# A nanobody against an Actinoplanes CdiI immunity protein

The target was a CdiI immunity protein domain-containing protein from Actinoplanes.

Target sequence: MDMSDLPEPLRARMAERDARSSMKVLQDFVARYLPEADGVEEMRADFLYTAGYNVSSLRQDLKAIEAVLAERPAAGVLSRLVAWEGNWVLDDPSDEGAARFLGELAQVLREVIGRAEAG

Starting nanobody, numbered sequentially along the chain: QVQLQESGGGLVQPGGSLRLSCAASGSSISDYVLGWYRQAPGKQRELVAAISSGGSTNYADSVKGRFTISRDNAKNTVYLQMNSLKPEDTAVYYCTAGLSSRNRIYWGQGTQVTVSS

This is the structural model for those sequences.
Amino acid sequence: MDMSDLPEPLRARMAERDARSSMKVLQDFVARYLPEADGVEEMRADFLYTAGYNVSSLRQDLKAIEAVLAERPAAGVLSRLVAWEGNWVLDDPSDEGAARFLGELAQVLREVIGRAEAG
Amino acid sequence: QVQLQESGGGLVQPGGSLRLSCAASGSSISDYVLGWYRQAPGKQRELVAAISSGGSTNYADSVKGRFTISRDNAKNTVYLQMNSLKPEDTAVYYCTAGLSSRNRIYWGQGTQVTVSS
């Protein structure tokens, strides 16, 4: 579907709906992986394990991270997600620090997905 | 394992000041990221201020210029100096501590700050 052909109010409503769906996927991703890993290397191992039987879920997680970061959520949303839902300590716990961290996780996911698809 | 205990909350008039303290026990805080979060009635918990082990600080926009986070590693304590208080600062304030890039944020029990006439 070509979004540029839709009336502006409808495009805005559709984009808002898509952003809420990506946030739900991201929230589930954070809750699944962050509280269970003691550091990023353990989280990488968890991603590698998942890639062995369900790389499609990792692609969905990666897409959700990228979508949410692109929308720039309201103040407090990312900081709260990482700290509260993820129980994860950042040196910079602000929204900016959380966004950088999620970007780092996106890169780890790209690497894991790339390895799984190459082999 | 770290235990955190906040103190210094209370009732204050708009424009007033309070200093919150958070004493840590069980481990030295020297390597920890320390922070203050708050939760107002009916709202979600939000970051107020944080200070890294190296002393770098971060503040929510709503408190910049009015609140100051500081740490005293020798006393194993983190502080929040709150000046020019407003009714919208009314909340339970929670102290936090944790090692950077690890799971497990340690949380205090919270202390009530009420800004009202």
């Amino acid at each position: 579907m070509d979004m540029s052909d839709l009336p502006e109010p409808l495009r805005a409503r559709m984009a808002e709906r898509d952003a809420r769906s990506s946030m739900k996927v991201l929230q589930d991703f954070v809750a699944r992986y962050l509280p269970e890993a003691d550091g990023v290397e353990e989280m990488r191992a968890d991603f590698l394990y998942t890639a062995g039987y369900n790389v499609s879920s990792l692609r969905q997680d990666l897409k959700a991270i990228e979508a949410v970061l692109a929308e720039r959520p309201a103040a407090g949303v990312l900081s709260r997600l990482v700290a509260w839902e993820g129980n994860w300590v950042l040196d910079d716990p602000s929204d900016e620090g959380a966004a950088r961290f999620l970007g780092e996780l996106a890169q780890v996911l790209r690497e894991v997905i790339g390895r799984a698809e190459a082999g | 394992q770290v235990q955190l205990q906040e103190s210094g909350g209370g009732l204050v008039q708009p424009g007033g000041s309070l200093r919150l303290s958070c004493a840590a026990s069980g481990s030295s805080i020297s390597d920890y990221v320390l922070g203050w979060y708050r939760q107002a009635p009916g709202k979600q918990r939000e970051l107020v201020a944080a200070i890294s082990s190296g002393g770098s600080t971060n503040y929510a926009d709503s408190v910049k210029g009015r609140f100051t986070i500081s740490r005293d590693n020798a006393k194993n304590t983190v502080y929040l100096q709150m000046n020019s208080l407003k009714p919208e600062d009314t909340a339970v304030y929670y102290c936090t501590a944790g090692l950077s890039s690890r799971n497990r944020i340690y949380w205090g029990q919270g202390t009530q700050v009420t800004v009202s006439s």

All structures and binding effects described here were predicted by computation, and none should be taken as an experimental result.

## The binder loops facing target residues 89 to 91

The first round made the change Ser100Asp in the binder's CDR3, where the serine had only grazed the target's Val89, Leu90 and Asp91. The modelled interaction became much weaker, and the starting design was kept. The variant had no reliable pose, but repulsion between the new carboxylate and the target's Asp91 may have contributed.

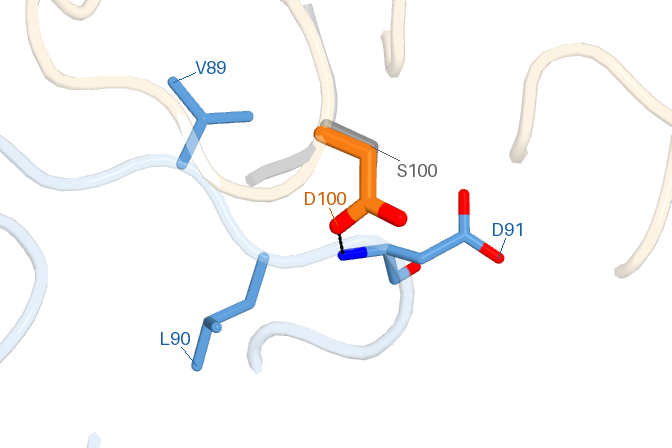
Ser100Asp beside the target's Val89, Leu90 and Asp91, with the old side chain gray, the new one orange and target residues blue. These views use one predicted model apiece and draw its polar contacts as dashes; only those that persist from model to model count as bonds in the text.

Round 2 combined Val33Lys + Ser101Trp + Ile105Thr. In the binder, Val33 had rested on the target's Val89 and Asp91, and Ser101 had shared a backbone hydrogen bond with that valine. Ile105 had lain against the target's Ala83, Asn87 and Trp88, its backbone bonding to Asn87. The variant scored far below the start and was dropped. Its placement was uncertain; losing hydrophobic surface at 33 and 105 was one possible cost.

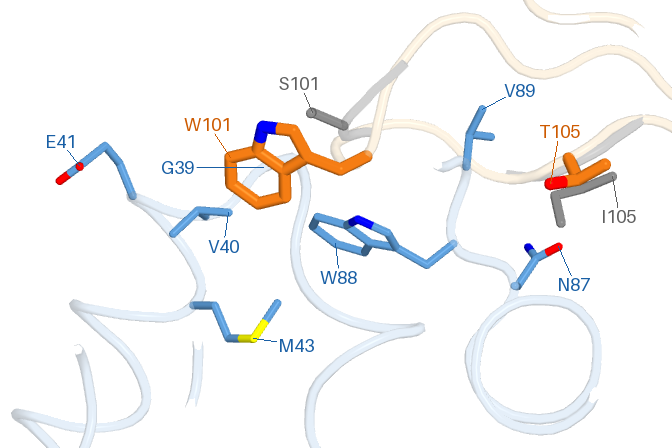
Ile105Thr and Ser101Trp near the target's Asn87, Trp88 and Val89, with the variant laid onto the earlier pose.

Ser100Arg, in round 3, returned to the serine at the edge of the target's Val89, Leu90 and Asp91. The modelled interaction weakened, though less than with aspartate, and serine stayed. No dependable pose emerged. Since both charges fared worse, attraction to the target's Asp91 was apparently not enough, and the site may prefer a small, neutral residue.

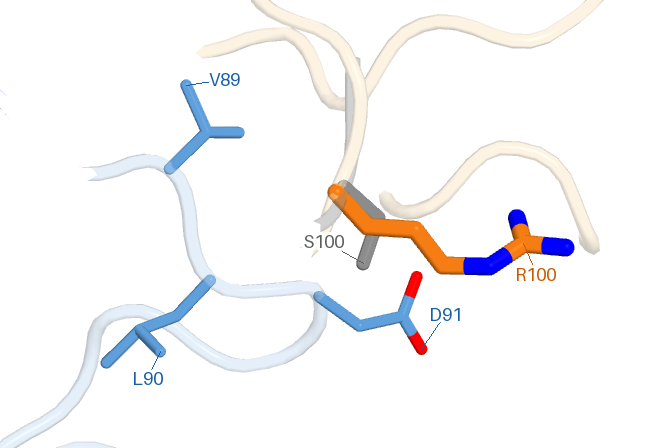
Ser100Arg with the target's Val89, Leu90 and Asp91.

Round 4 tried Ser52Leu in CDR2, replacing a serine in faint contact with the target's Asp91. This scored far below the starting design and was discarded. The model could not place the variant with confidence, but a larger, nonpolar side chain may have been a poor neighbour for a carboxylate that needs solvation.

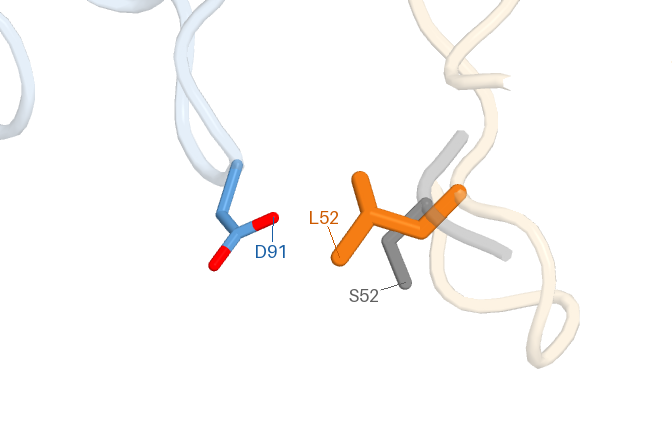
Ser52Leu beside the target's Asp91.

## CDR2 and CDR3 across the target's loops

Round 5 introduced Leu99Trp + Ser100Tyr + Arg102Trp. The binder's Leu99 and Ser100 had brushed the target around Val89, while Arg102 had formed a salt bridge with the target's Asp38 and a backbone hydrogen bond with Val89. A much weaker modelled interaction left the start in place. The pose was unresolved. Tryptophan could not have kept the salt bridge, and the aromatic rings may also have crowded the loop.

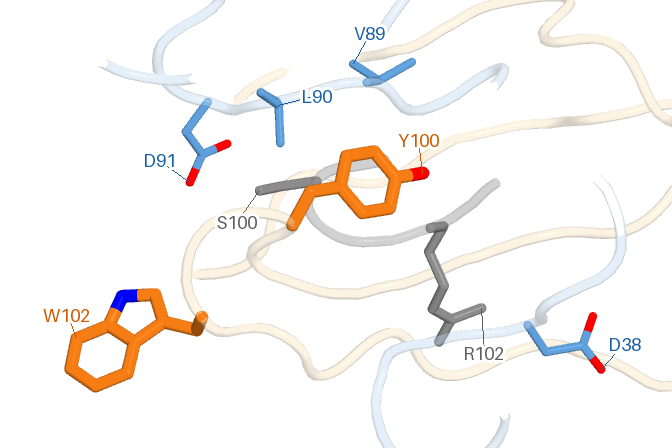
Ser100Tyr and Arg102Trp with the target's Asp38, Val89, Leu90 and Asp91.

In round 6 the changes were Ala50Gly + Arg102Leu + Arg104Tyr. Ala50 had sat against the target's Pro93, Arg102 had paired with its Asp38, and Arg104 had bonded backbone to backbone with its Asn87. The variant fell far below the start and was set aside without a trustworthy pose. Again the charge facing the target's Asp38 was gone, although the accompanying changes prevented assigning blame to it.

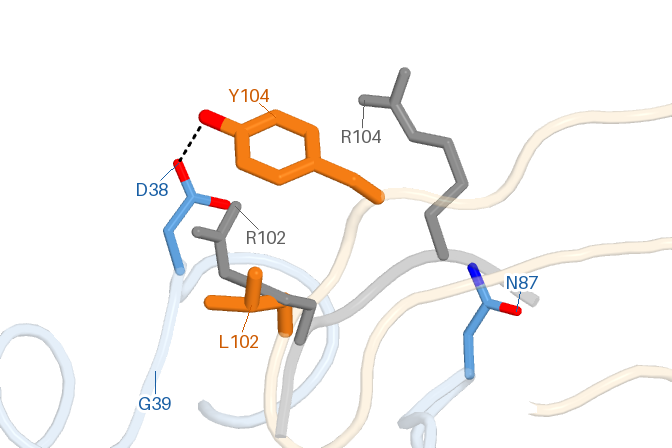
Arg102Leu and Arg104Tyr with the target's Asp38, Gly39 and Asn87.

Ser52Lys + Asn58Arg + Ser100Asp followed in round 7. Both serines had lightly touched the target's Asp91, and the binder's Asn58 had hydrogen-bonded to the target's Asp92. The modelled interaction was far weaker, so none was kept. No clear binding mode appeared. Positive charges near this acidic stretch did not rescue a design carrying Ser100Asp, which had already been costly alone.

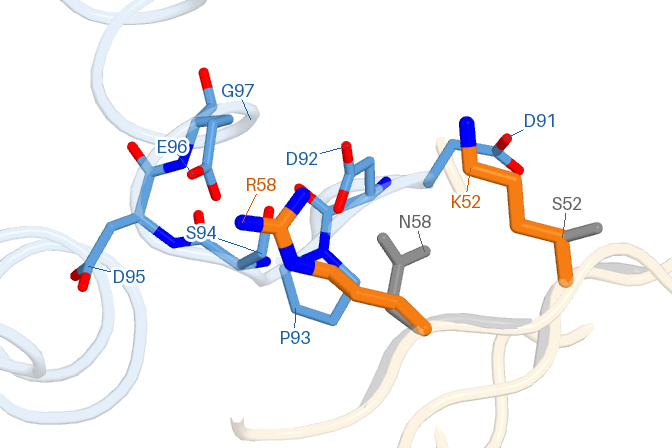
Asn58Arg and Ser52Lys near target residues Asp91 to Gly97, with the variant laid onto the earlier pose.

Round 8 tested Ser52Pro + Asn58Gly + Gly98Asn. These replaced Ser52's slight contact with the target's Asp91, Asn58's hydrogen bond to its Asp92, and a glycine that skimmed its Val89. The result scored far below the start and was abandoned. With the pose in doubt, the cause remained open, though adding proline and adding or removing glycine can all alter backbone shape.

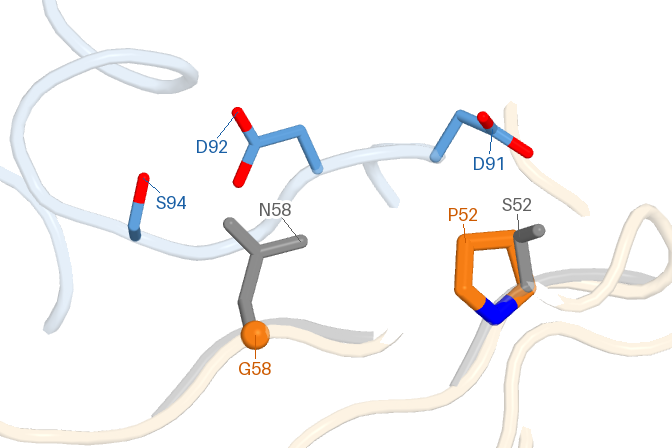
Asn58Gly and Ser52Pro near the target's Asp91, Asp92 and Ser94, with the variant laid onto the earlier pose.

## Around the target's Trp88 and Pro93

Round 9 made Val33Pro + Ser52Leu + Asn103His. Val33 had contacted the target's Val89 and Asp91, and Ser52 had just reached Asp91. Asn103 had lain on the target's Trp88 and hydrogen-bonded to the backbone of its Pro35 and Ala37. The modelled interaction weakened greatly, and the start was retained. The complex could not be placed reliably. Ser52Leu had caused a large drop alone, so the round said little about proline or histidine.

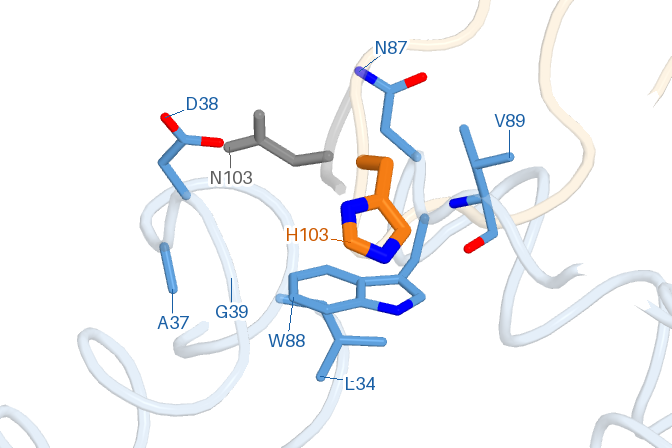
Asn103His near the target's Ala37, Asp38, Trp88 and Val89, with the variant laid onto the earlier pose.

Asn103Val stood alone in round 10, removing the amide that had bonded to the target's backbone beside its Trp88. It scored far below the starting design and was not adopted. The pose was uncertain, but valine's side chain cannot form hydrogen bonds, which suggested that this site needed more than hydrophobic contact.

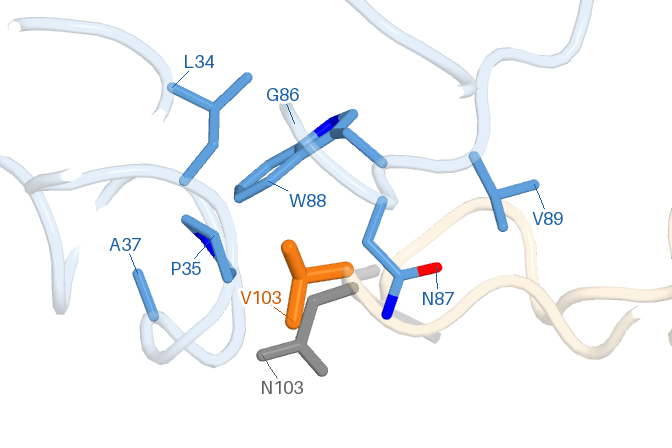
Asn103Val with the target's Pro35, Ala37, Trp88 and Val89.

Round 11 brought together Ala50Pro + Asn103Gln + Ile105Pro. The old residues had met the target at Pro93, at Pro35, Ala37 and Trp88, and at Ala83, Asn87 and Trp88, respectively. The modelled interaction came out far weaker, and the set was dropped. No credible pose was found. Proline lacks a backbone NH and may have disturbed the bonding between binder position 105 and the target's Asn87, though this was not tested separately.

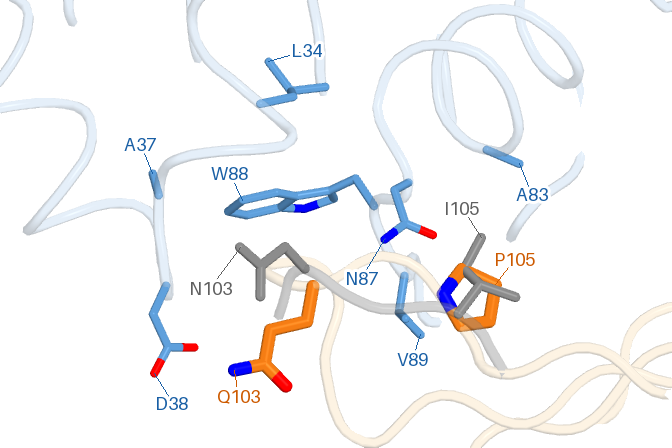
Asn103Gln and Ile105Pro near the target's Ala83, Asn87, Trp88 and Val89, with the variant laid onto the earlier pose.

In round 12, Ala50Met replaced the methyl group resting on the target's Pro93. The variant scored far below the start, so alanine remained. Its position on the target was unresolved, but the close approach of the proline ring may have left no room for a longer side chain.

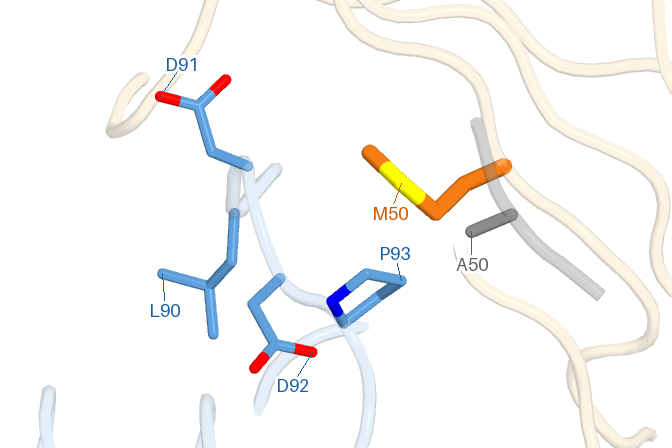
Ala50Met with the target's Leu90, Asp91, Asp92 and Pro93.

## CDR3 along target residues 87 to 91

Round 13 applied Ser52Arg + Arg104Asn + Ile105Leu. Ser52 had been marginally in touch with the target's Asp91. Arg104 and Ile105 had both bonded through their backbones to the target's Asn87, and the isoleucine had also covered its Ala83 and Trp88. The modelled interaction was much weaker, leaving the start as the best design so far. Without a firm pose, the contacts offered no explanation.

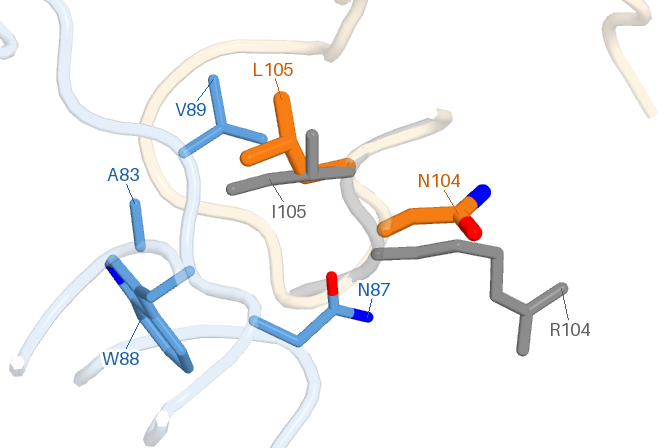
Ile105Leu and Arg104Asn with the target's Ala83, Asn87, Trp88 and Val89.

Round 14 combined Leu99Ser + Ser100Thr + Asn103His. Leu99 had grazed the target's Val89, and Ser100 its Val89, Leu90 and Asp91. Asn103 had contacted the target's Trp88 and the backbone of its Pro35 and Ala37. The modelled interaction grew much stronger, and all three changes were carried forward.

Ser99 still only skimmed the target's Val89, but Thr100 now pressed against its Asp91. His103 gave up the bonds to the target's Pro35 and Ala37. Instead it both lay against and hydrogen-bonded to the target's Trp88, and paired backbones with Val89.

Other contacts shifted too. The binder's Tyr37 reached the target's Ala83, while its Ile105 backbone and Trp107 gained hydrogen bonds to the target's Asn87. The binder's Asn58 lost its bond to the target's Asp92, and Ser101 and Arg102 lost their backbone bonds to the target's Val89. CDR3 seemed to have settled differently, perhaps helped by threonine's extra methyl group and histidine's polar ring. No single change could be credited, and histidine had also appeared in the low-scoring round 9.

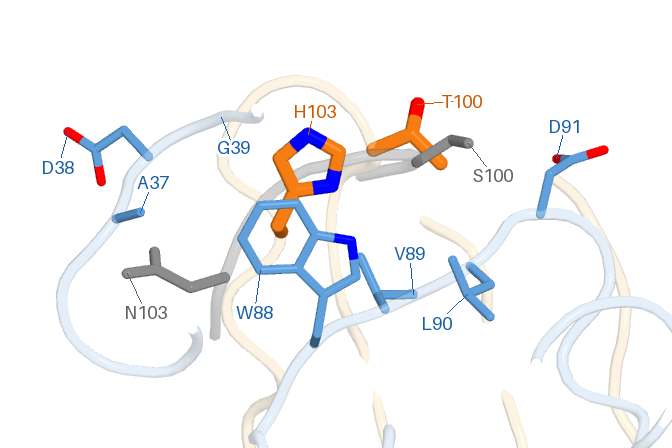
Asn103His and Ser100Thr with the target's Ala37, Asp38, Trp88, Val89 and Asp91.

Round 15 made Ile105Met in this new design, where the isoleucine touched the target's Ala83, Asn87, Trp88 and Val89 and bonded through its backbone to Asn87. The variant scored above the best design so far and replaced it. Methionine kept these contacts except the one with Trp88, and the binder's framework Gln44 gained a hydrogen bond to the target's Arg80. A flexible, unbranched side chain may have let the surfaces seat better, although the local contacts did not explain the gain.

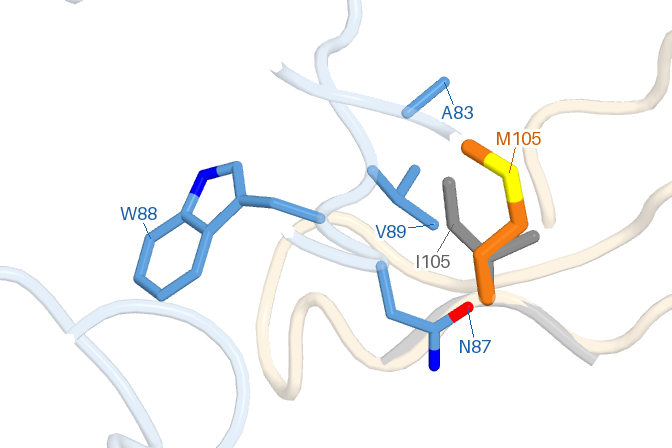
Ile105Met with the target's Ala83, Asn87, Trp88 and Val89.

Val33Phe + Gly98Asp + Ser99Ile came in round 16. Val33 had rested on the target's Val89, which Gly98 and Ser99 only brushed. The modelled interaction became far weaker than in the best design so far, and the changes were discarded. The pose was unreliable, but enlarging all three residues around the same target valine may have caused crowding.

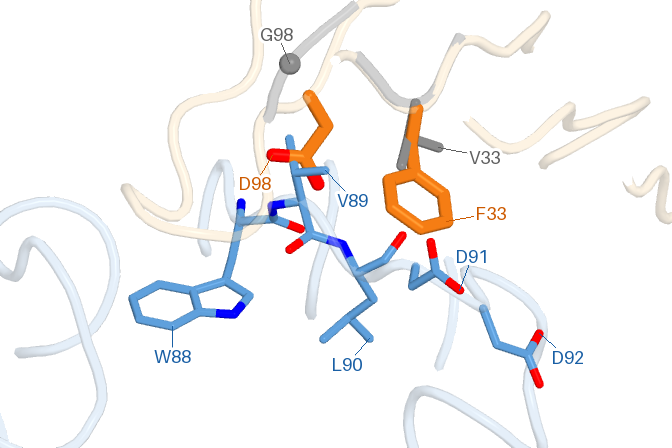
Val33Phe and Gly98Asp near target residues Trp88 to Asp92, with the variant laid onto the earlier pose.

## What the target asks of a binder

The best design overall came from round 15 and carried Leu99Ser + Ser100Thr + Asn103His + Ile105Met. It scored far above the start, with a confidently predicted interface.

Final sequence: QVQLQESGGGLVQPGGSLRLSCAASGSSISDYVLGWYRQAPGKQRELVAAISSGGSTNYADSVKGRFTISRDNAKNTVYLQMNSLKPEDTAVYYCTAGSTSRHRMYWGQGTQVTVSS

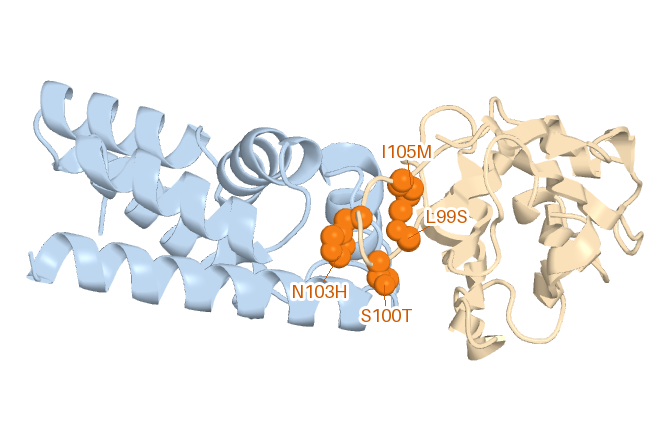
The final complex, with the target pale blue, the binder pale orange and side chains that differ from the start as orange spheres.

The predictions favored a CDR3 whose backbone bonded to the target's Asn87 and Val89. Along it, they favored a small, neutral threonine at 100 against the target's Asp91, a hydrogen-bonding histidine at 103 on its Trp88, and a flexible, hydrophobic methionine at 105 over its Ala83 and Val89. Threonine and histidine were supported only as a group with Ser99. Arg102 supplied the positive charge for the target's Asp38.

Around this core, the binder's compact Val33 met the target's Val89, while Leu47 and Ala50 met its Pro93. Framework residues Tyr37, Gln44, Arg45 and Trp107 covered the target's helical Arg80, Ala83 and Trp84, with Trp107 also bonding to its Asn87.

Single changes in the starting design argued against either charge at binder position 100, leucine at 52, methionine at 50 and valine at 103. Combined changes cautioned, less firmly, against new prolines, bulk around the target's Val89 and removal of Arg102.